Mutating a minibinder against a LytTR family regulator

The target is a LytTR family transcriptional regulator from Carboxylicivirga, possibly a single domain of it.

Target sequence: MKKSTLILECQNQVQRIKCQHIVYLQYQQGAIRIWLNNNTQKQHSKSLRVVEQSLPDNFVKINRNVIINLHYLSAYFKTSQKVVLENGVEFDVSRRNASPLLGKILLLT

Starting binder: GIENMNVKMSFKEFRKKLLNFIKENSPSLYEEAKLIAEDVREEIKGDIVLIDAETFSQLVHALDLEDESIKEKFYRALAQ

Computed backbone of the complex, before any changes:
């Protein structure tokens, strides 16, 4: 079953995050940072590779460090290979992820 | 140590060190390592790769090298 909820387990708590609230996930400084639509973040020590397996199909990897939620995609600039999210954040799209990204964007329209 | 890492090398040298390390220590990731090198090539301007602590951490993460023994070997291979 595809997950609608991402489960984060820490030493003394388990948190549930509705995937619809996730804008993007980014590996940075030894941790996954999960940015939410209320402008807050959660941190977790699991790898993006592991977390990606639990995310629904509207999440797409755009480079080795970043997974975005296509529901929050504002624009994809094919010439410069950049995405802009609804919160104004921009990310570069790596060459090898560009074609899969475009394919997903077109399918979810 | 790793936390103070600030290493510069040509892209050619970086690619050689990376692929040799992966071939020796994690050969199942050799094709992924080639793709990571291509990502680095497109990210740099010119020919010089700068590897600071954050870049090193990102490489370790991308290549599943989080085991402390393997990570230290990787650091030494790049920092030489």
């Amino acid at each position: 079953m595809k997950k609608s909820t991402l489960i984060l387990e820490c030493q003394n708590q388990v948190q549930r995050i509705k995937c619809q609230h996730i804008v993007y996930l980014q590996y940075q400084q030894g941790a996954i940072r999960i940015w939410l639509n209320n402008n807050t973040q959660k941190q977790h020590s699991k790898s993006l590779r592991v977390v990606e397996q639990s995310l629904p199909d509207n999440f797409v990897k755009i480079n080795r460090n970043v997974i975005i939620n296509l529901h929050y995609l504002s624009a994809y600039f094919k010439t410069s290979q950049k995405v802009v999210l609804e919160n104004g954040v921009e990310f570069d799209v790596s060459r090898r992820n560009a074609s899969p990204l475009l394919g997903k964007i077109l399918l979810l329209t | 140590g790793i936390e103070n890492m600030n290493v510069k090398m040509s892209f050619k040298e970086f690619r050689k060190k990376l692929l040799n390390f992966i071939k020796e220590n994690s050969p199942s990731l050799y094709e992924e390592a080639k793709l990571i090198a291509e990502d680095v090539r497109e990210e740099i301007k010119g020919d010089i790769v700068l590897i600071d602590a954050e870049t090193f951490s990102q490489l370790v993460h991308a290549l599943d090298l989080e085991d402390e023994s393997i990570k230290e070997k990787f650091y030494r291979a790049l920092a030489q």

Every structure and binding outcome here is a computed prediction, and none has been measured in an experiment.

1. Do L35M and E43M together weaken or strengthen the binder's predicted grip? In the starting design, our baseline, the binder's second helix packs Leu35 against target Arg96, while Glu43 forms a salt bridge with target Arg64. Result: They weaken it, and no reliable pose is predicted. Methionine cannot replace the charge of Glu43, a plausible cause, although either mutation could be responsible.

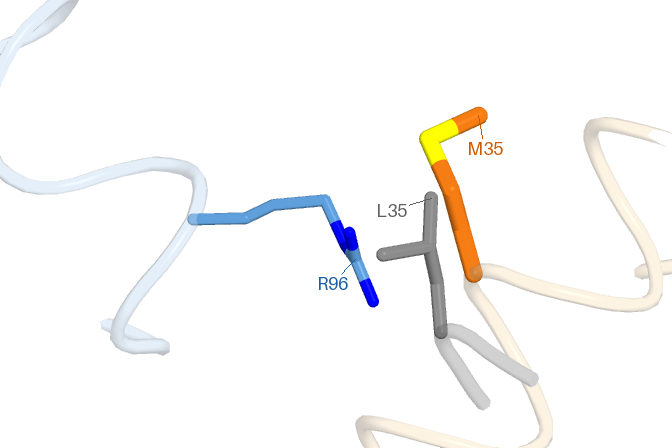
L35M beside target Arg96, with the old side chain gray, the new one orange and target residues blue. Here and below, any dashes link polar atoms that lie close in one sampled model; the discussion ignores those that don't recur across predictions.

2. If D39P and E42D go into the second helix, is the modelled complex more or less stable? Asp39 forms a salt bridge with target Arg96. Glu42 lies against target Ser94 and Arg95 and hydrogen-bonds to the Arg95 backbone. Result: Less stable, with no trustworthy placement of the binder. Proline removes a charge and tends to disrupt helices, while aspartate shortens the reach of position 42. Either could matter.

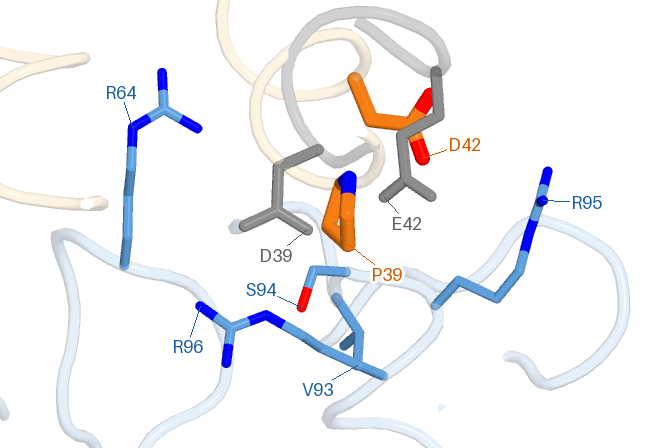
D39P and E42D overlaid on the baseline pose, near target Arg64, Ser94, Arg95 and Arg96.

3. What is the impact of E42M alone on predicted binding strength? This time only the glutamate contacting target Ser94 and Arg95 changes. Result: It decreases, and the binder's position becomes uncertain. Methionine has similar length but no carboxylate, which suggests that filling the space is not enough beside this arginine.

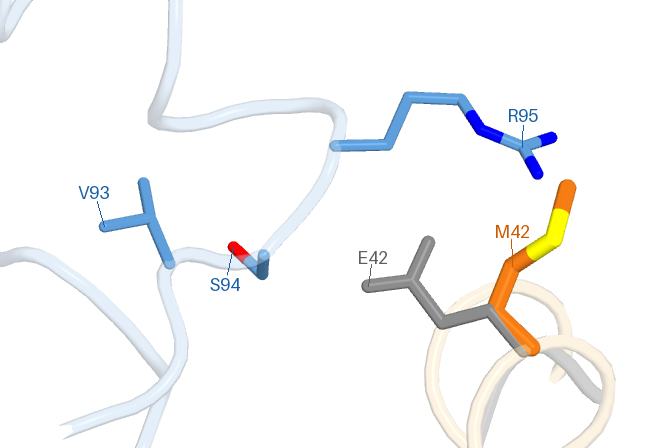
E42M overlaid on the baseline pose, near target Val93, Ser94 and Arg95.

4. Does E66R make the binder less effective in the prediction? Glu66 sits in a loop after the third helix and only grazes target Tyr27. Result: Yes, less effective, and no dependable pose emerges. So faint a contact hardly explains this. More likely, turning a negative charge positive is unwelcome near a target surface rich in arginine.

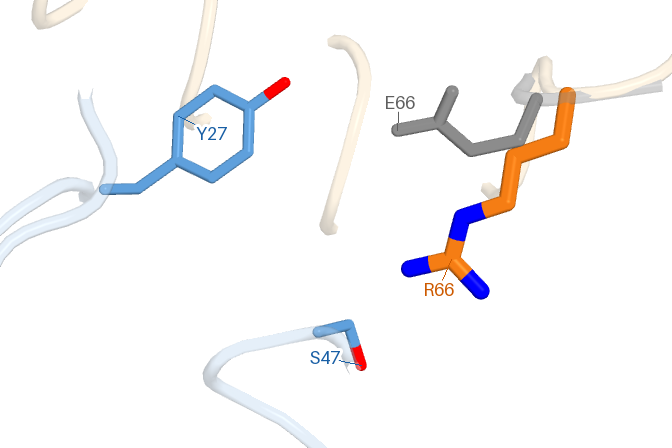
E66R overlaid on the baseline pose, near target Tyr27 and Ser47.

5. Would H61F loosen or tighten the computed grip? His61, in the third helix, rests against target Tyr27 and Ser47 and hydrogen-bonds to the backbone of target Leu48. Result: It loosens it, leaving the binding arrangement unresolved. Phenylalanine keeps a ring, but its side chain cannot make that hydrogen bond, so polarity probably matters here.

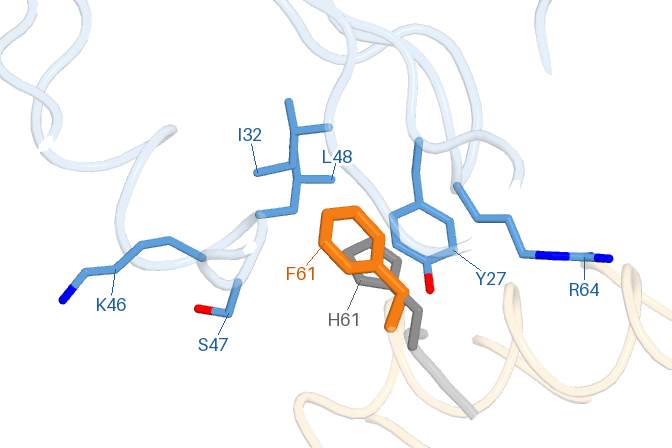
H61F among target Tyr27, Ser47, Leu48 and their neighbours.

6. With E32A and E66K, should we expect a more or less stable complex? Glu32, in the second helix, forms a salt bridge with target Arg96, and Glu66 brushes target Tyr27. Result: Less stable in the prediction, with no convincing pose. Two acids disappear and a positive charge arrives, which probably suits the target's arginines poorly. We cannot divide the effect between the mutations.

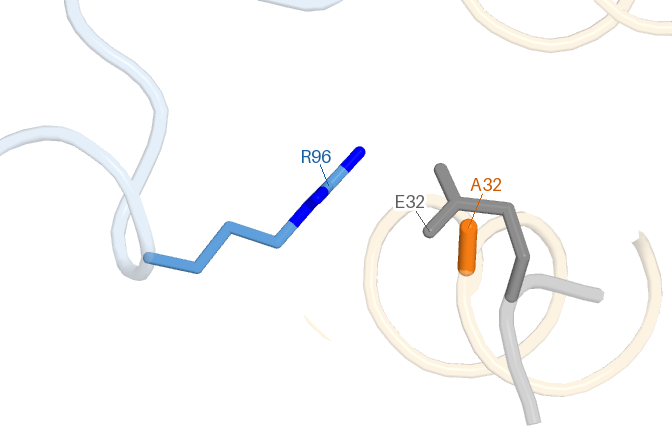
E32A overlaid on the baseline pose, near target Arg96.

7. How does L29M affect predicted binding strength? Leu29 sits in a binder loop and has no consistent contact with the target. Result: It increases, and this candidate becomes the baseline. Met29 just reaches target Arg49, and binder Ala62 now packs against target Arg64. The longer, more flexible side chain may let the binder settle better, though its own contact is very light.

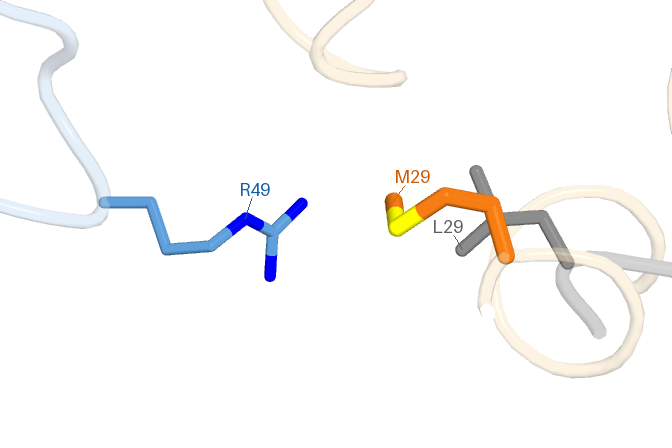
L29M beside target Arg49.

8. Is the binder expected to be less effective with H61N? In this baseline, His61 touches target Tyr27, Ser47 and Leu48, and hydrogen-bonds to the Leu48 backbone. Result: No, it is predicted to be about equally effective, and the baseline stays. Asn61 keeps the hydrogen bond and the packing on Tyr27 and Ser47, but no longer packs on Leu48. Binder Met29 now rests on target Arg49 and binder Asp64 hydrogen-bonds to Ser47, while binder Ala62 loses its backbone hydrogen bond to Arg49. Compared with phenylalanine, this suggests the polar group matters more than the ring.

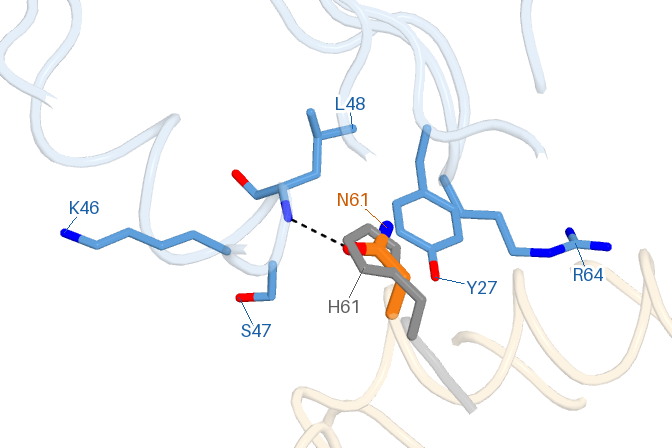
H61N among target Tyr27, Ser47, Leu48 and their neighbours.

9. Does E42K weaken or strengthen the modelled grip? Glu42 now has a salt bridge to target Arg95, along with its packing and its hydrogen bond to that residue's backbone. Result: It weakens it greatly, and no reliable pose remains. Lysine puts a positive charge where an acid met an arginine, so attraction probably turns into repulsion.

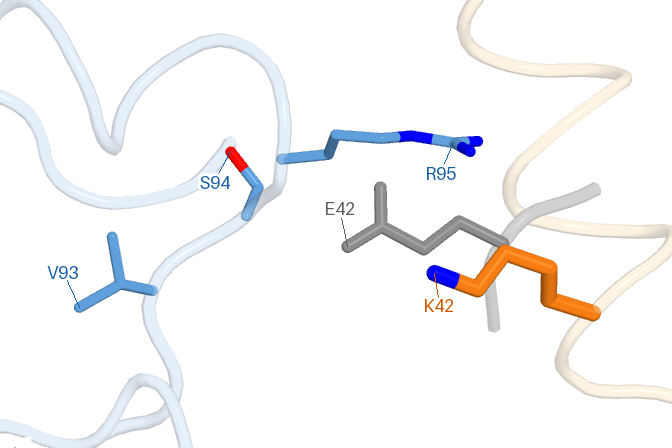
E42K near target Val93, Ser94 and Arg95.

10. If V60A goes into the third helix, is the predicted complex more or less stable? Val60 makes no lasting contact with the target. Result: More stable, so Ala60 joins Met29 in the baseline. Alanine makes no lasting contact either, but binder Asp64 gains a salt bridge to target Arg49. The effect appears indirect: alanine favors a helix more than valine does, and may help position the neighbouring residues.

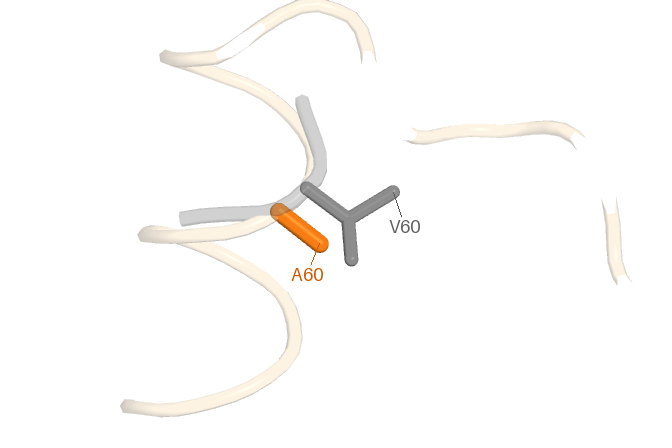
V60A, with no target residue close enough to be drawn.

11. What do I51L and H61N together do to computed binding strength? Ile51 lies in a binder strand, without steady target contact. His61 still packs on target Tyr27, Ser47 and Leu48 and bonds to the Leu48 backbone. Result: It increases, and both mutations enter the baseline. Leu51 likewise has no steady contact, while Asn61 keeps the hydrogen bond and the packing on Tyr27 and Ser47. Target Arg49 gains packing from binder Met29 and a salt bridge from binder Glu32. Binder Asp64 gives up its bridge to Arg49 and hydrogen-bonds to Ser47. H61N was neutral before V60A, so the gain could come from Leu51 or from the combination.

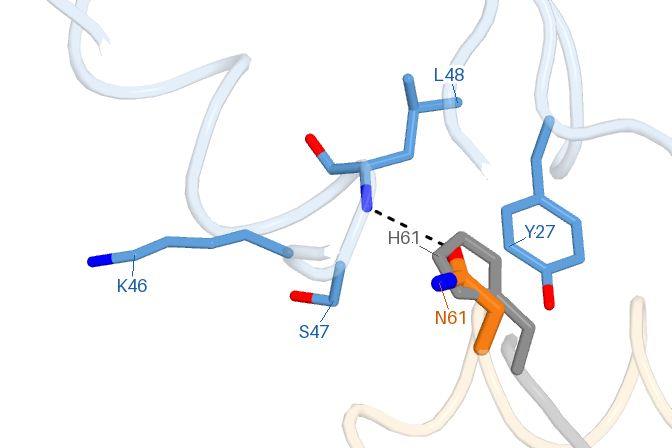
H61N near target Tyr27, Lys46, Ser47 and Leu48.

12. Does M29F render the binder less effective in the model? Met29 currently packs against target Arg49. Result: Yes, less effective. Phe29 also packs there, and binder Glu66 gains hydrogen bonds to target Ser47. However, binder Glu32 loses its salt bridge to Arg49 and binder Asp64 stops packing on Ser47. The rigid ring may fit beside the arginine less well than flexible methionine, disturbing its pairing with Glu32.

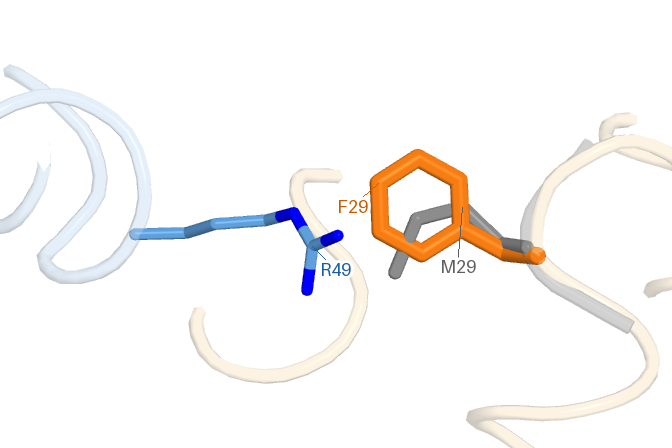
M29F beside target Arg49.

13. Will E32P weaken or strengthen the predicted hold on the target? Glu32 now forms salt bridges with both target Arg49 and Arg96. Result: It weakens it greatly. Pro32 has no steady target contact. Binder Asp64 also loses its packing on target Ser47, although binder Glu66 gains a hydrogen bond to the Ser47 backbone. Losing an acid that links the two arginines is the likely cost, and proline may also distort the helix.

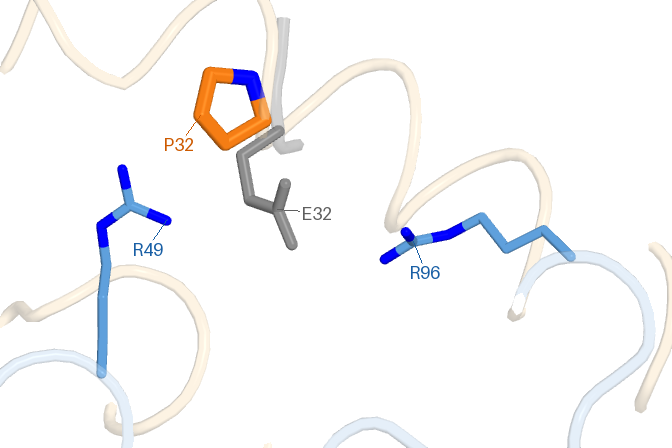
E32P with target Arg49 and Arg96.

14. With M29R and E66L in the binder's loops, is the computed complex more or less stable? Met29 rests on target Arg49, and Glu66 now rests on target Ser47. Result: Less stable. Both new residues keep those contacts, but Arg29 brings a positive charge close to Arg49. The bridge from binder Glu32 to Arg49 disappears, as does the packing of binder Asp64 on Ser47. Repulsion is plausible, though removing the acid at position 66 may contribute too.

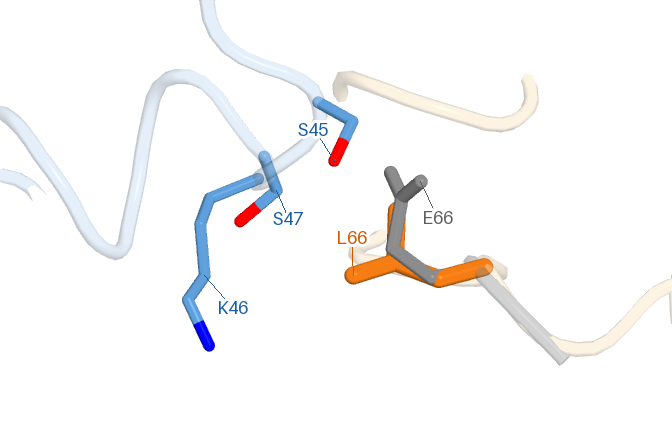
E66L near target Ser45, Lys46 and Ser47.

15. What is the impact of E42R on predicted binding strength? In this baseline, Glu42 packs against target Arg95. Result: It decreases sharply. Arg42 still packs there, but now two positive charges sit close together, and binder Gln58 loses its hydrogen bond to target Asn65. Taken with methionine and lysine, this suggests that position 42 needs a negative charge as well as reach.

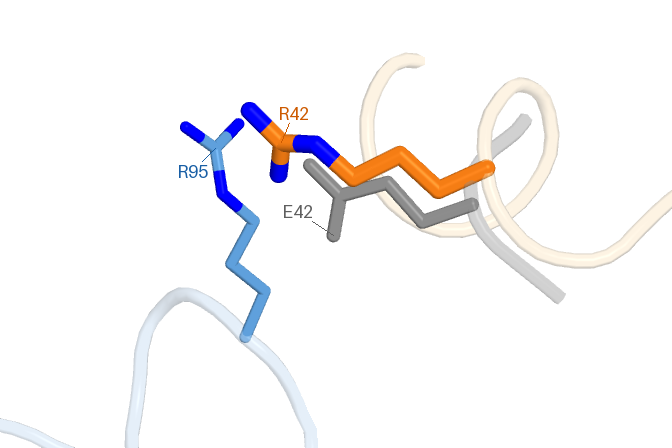
E42R beside target Arg95.

16. Do E43F and E66K leave the binder less effective in the prediction? Glu43 forms a salt bridge with target Arg64, and Glu66 lies against target Ser47. Result: Yes, far less effective, with no credible pose. Phenylalanine cannot form the bridge, and lysine adds positive charge near an already positive surface. Both are plausible causes, and this candidate does not separate them.

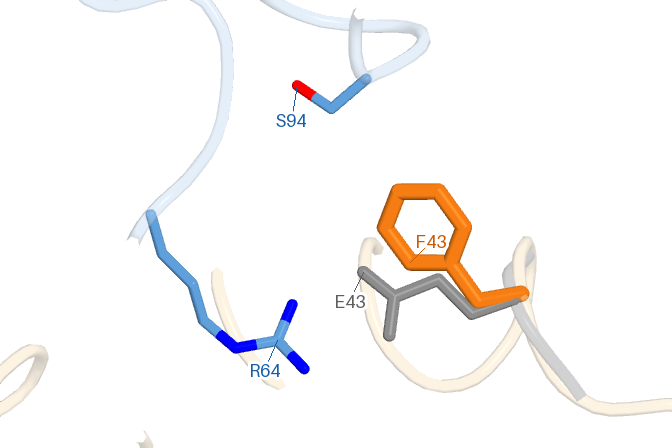
E43F overlaid on the baseline pose, near target Arg64 and Ser94.

17. Would D39Q with N61I loosen or tighten the modelled grip? Asp39 packs on target Arg96 and forms a salt bridge with it. Asn61 touches target Tyr27 and Ser47 and bonds to the Leu48 backbone. Result: They loosen it greatly, and the binder cannot be placed with confidence. Glutamine lacks the charge and isoleucine lacks a polar side chain, so both helices probably lose an anchor, in unknown shares.

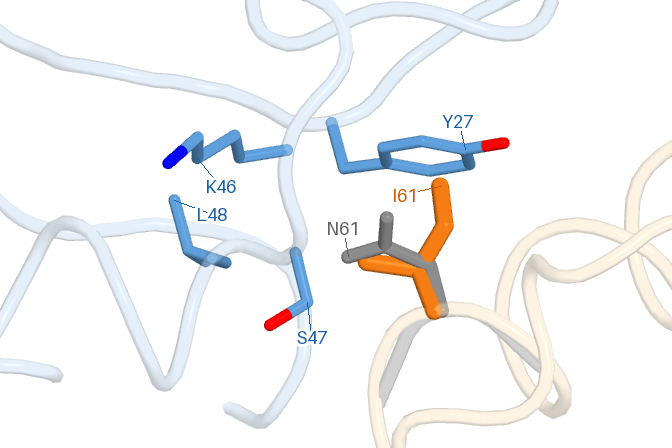
N61I overlaid on the baseline pose, near target Tyr27, Lys46, Ser47 and Leu48.

18. If T55Y goes into the third helix, is the predicted complex more or less stable? Thr55 has no regular contact with the target. Result: About equally stable, so the baseline keeps threonine. Tyr55 reaches target Arg64 and hydrogen-bonds to it. An added bond need not bring a gain, perhaps because it replaces one that water already supplies.

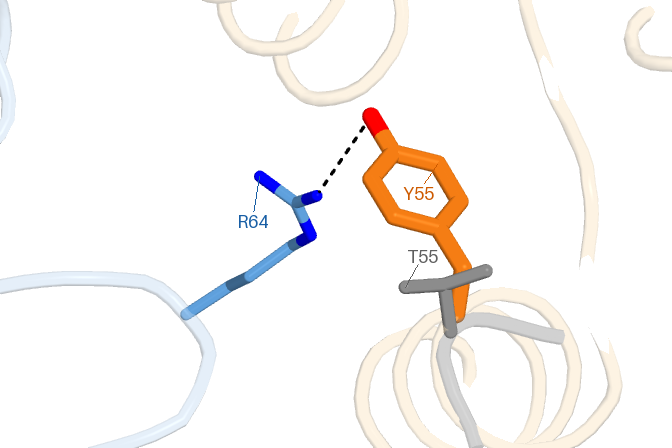
T55Y beside target Arg64.

19. How do E32D and D39E together affect computed binding strength? Glu32 bridges target Arg49 and Arg96, while Asp39 packs and pairs with Arg96. Result: It decreases sharply. The shorter Asp32 keeps only the bridge to Arg49. The longer Glu39 bridges target Arg64 and Arg96, hydrogen-bonds to target Ser94 and the Arg64 backbone, and packs on these two residues and target Asn63. Binder Gln58 loses its hydrogen bond to target Asn65. Charge is unchanged and new contacts appear, so the placement of the acids probably matters, though neither mutation is tested alone.

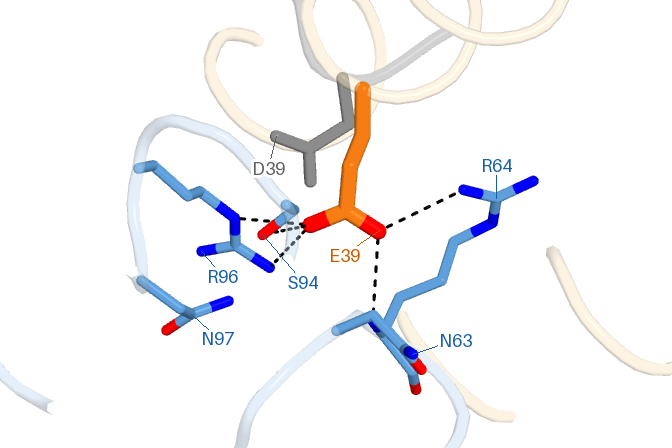
D39E among target Asn63, Arg64, Ser94, Arg96 and Asn97.

The best design is candidate 11, carrying L29M, I51L, V60A and H61N. It is predicted to bind far better than the starting design, with a confidently modelled interface.

Final binder: GIENMNVKMSFKEFRKKLLNFIKENSPSMYEEAKLIAEDVREEIKGDIVLLDAETFSQLANALDLEDESIKEKFYRALAQ

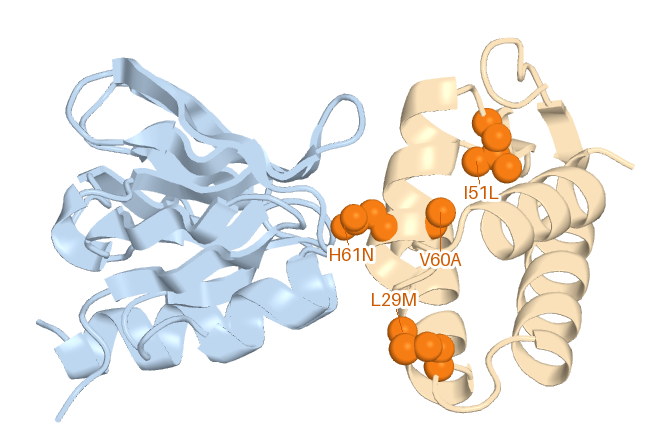
The final complex, with the target pale blue, the binder pale orange and side chains that differ from the start as orange spheres.

What does this target want from a binder? The predictions favor a row of acids along the binder's second helix, facing the target's arginines: Glu32 between Arg49 and Arg96, Asp39 at Arg96, Glu42 at Arg95 and Glu43 at Arg64. Binder Leu35 adds packing on Arg96. The evidence is most direct for positions 32 and 42, since 35, 39 and 43 change only in paired mutations.

On the third helix, the predictions favor a polar residue at binder position 61, asparagine or histidine, that can hydrogen-bond to the target's Leu48 backbone. Around it, binder Glu54 meets target Gln29, Gln58 meets Tyr27 and Asn65, and Ala62 meets Arg64, though these binder positions are never varied. In the loops, flexible Met29 suits target Arg49, while Asp64 and Glu66 lie against target Ser47. Small, helix-friendly Ala60 appears to help indirectly, and Leu51 may do so too.

The predictions argue against positive charge at binder positions 42 and 66, and probably 29, against a bulky ring at 29 or a nonpolar side chain at 61, and against proline in place of the helical acids. Even exchanging aspartate and glutamate deserves caution, because this surface appears to need each negative charge at a particular distance.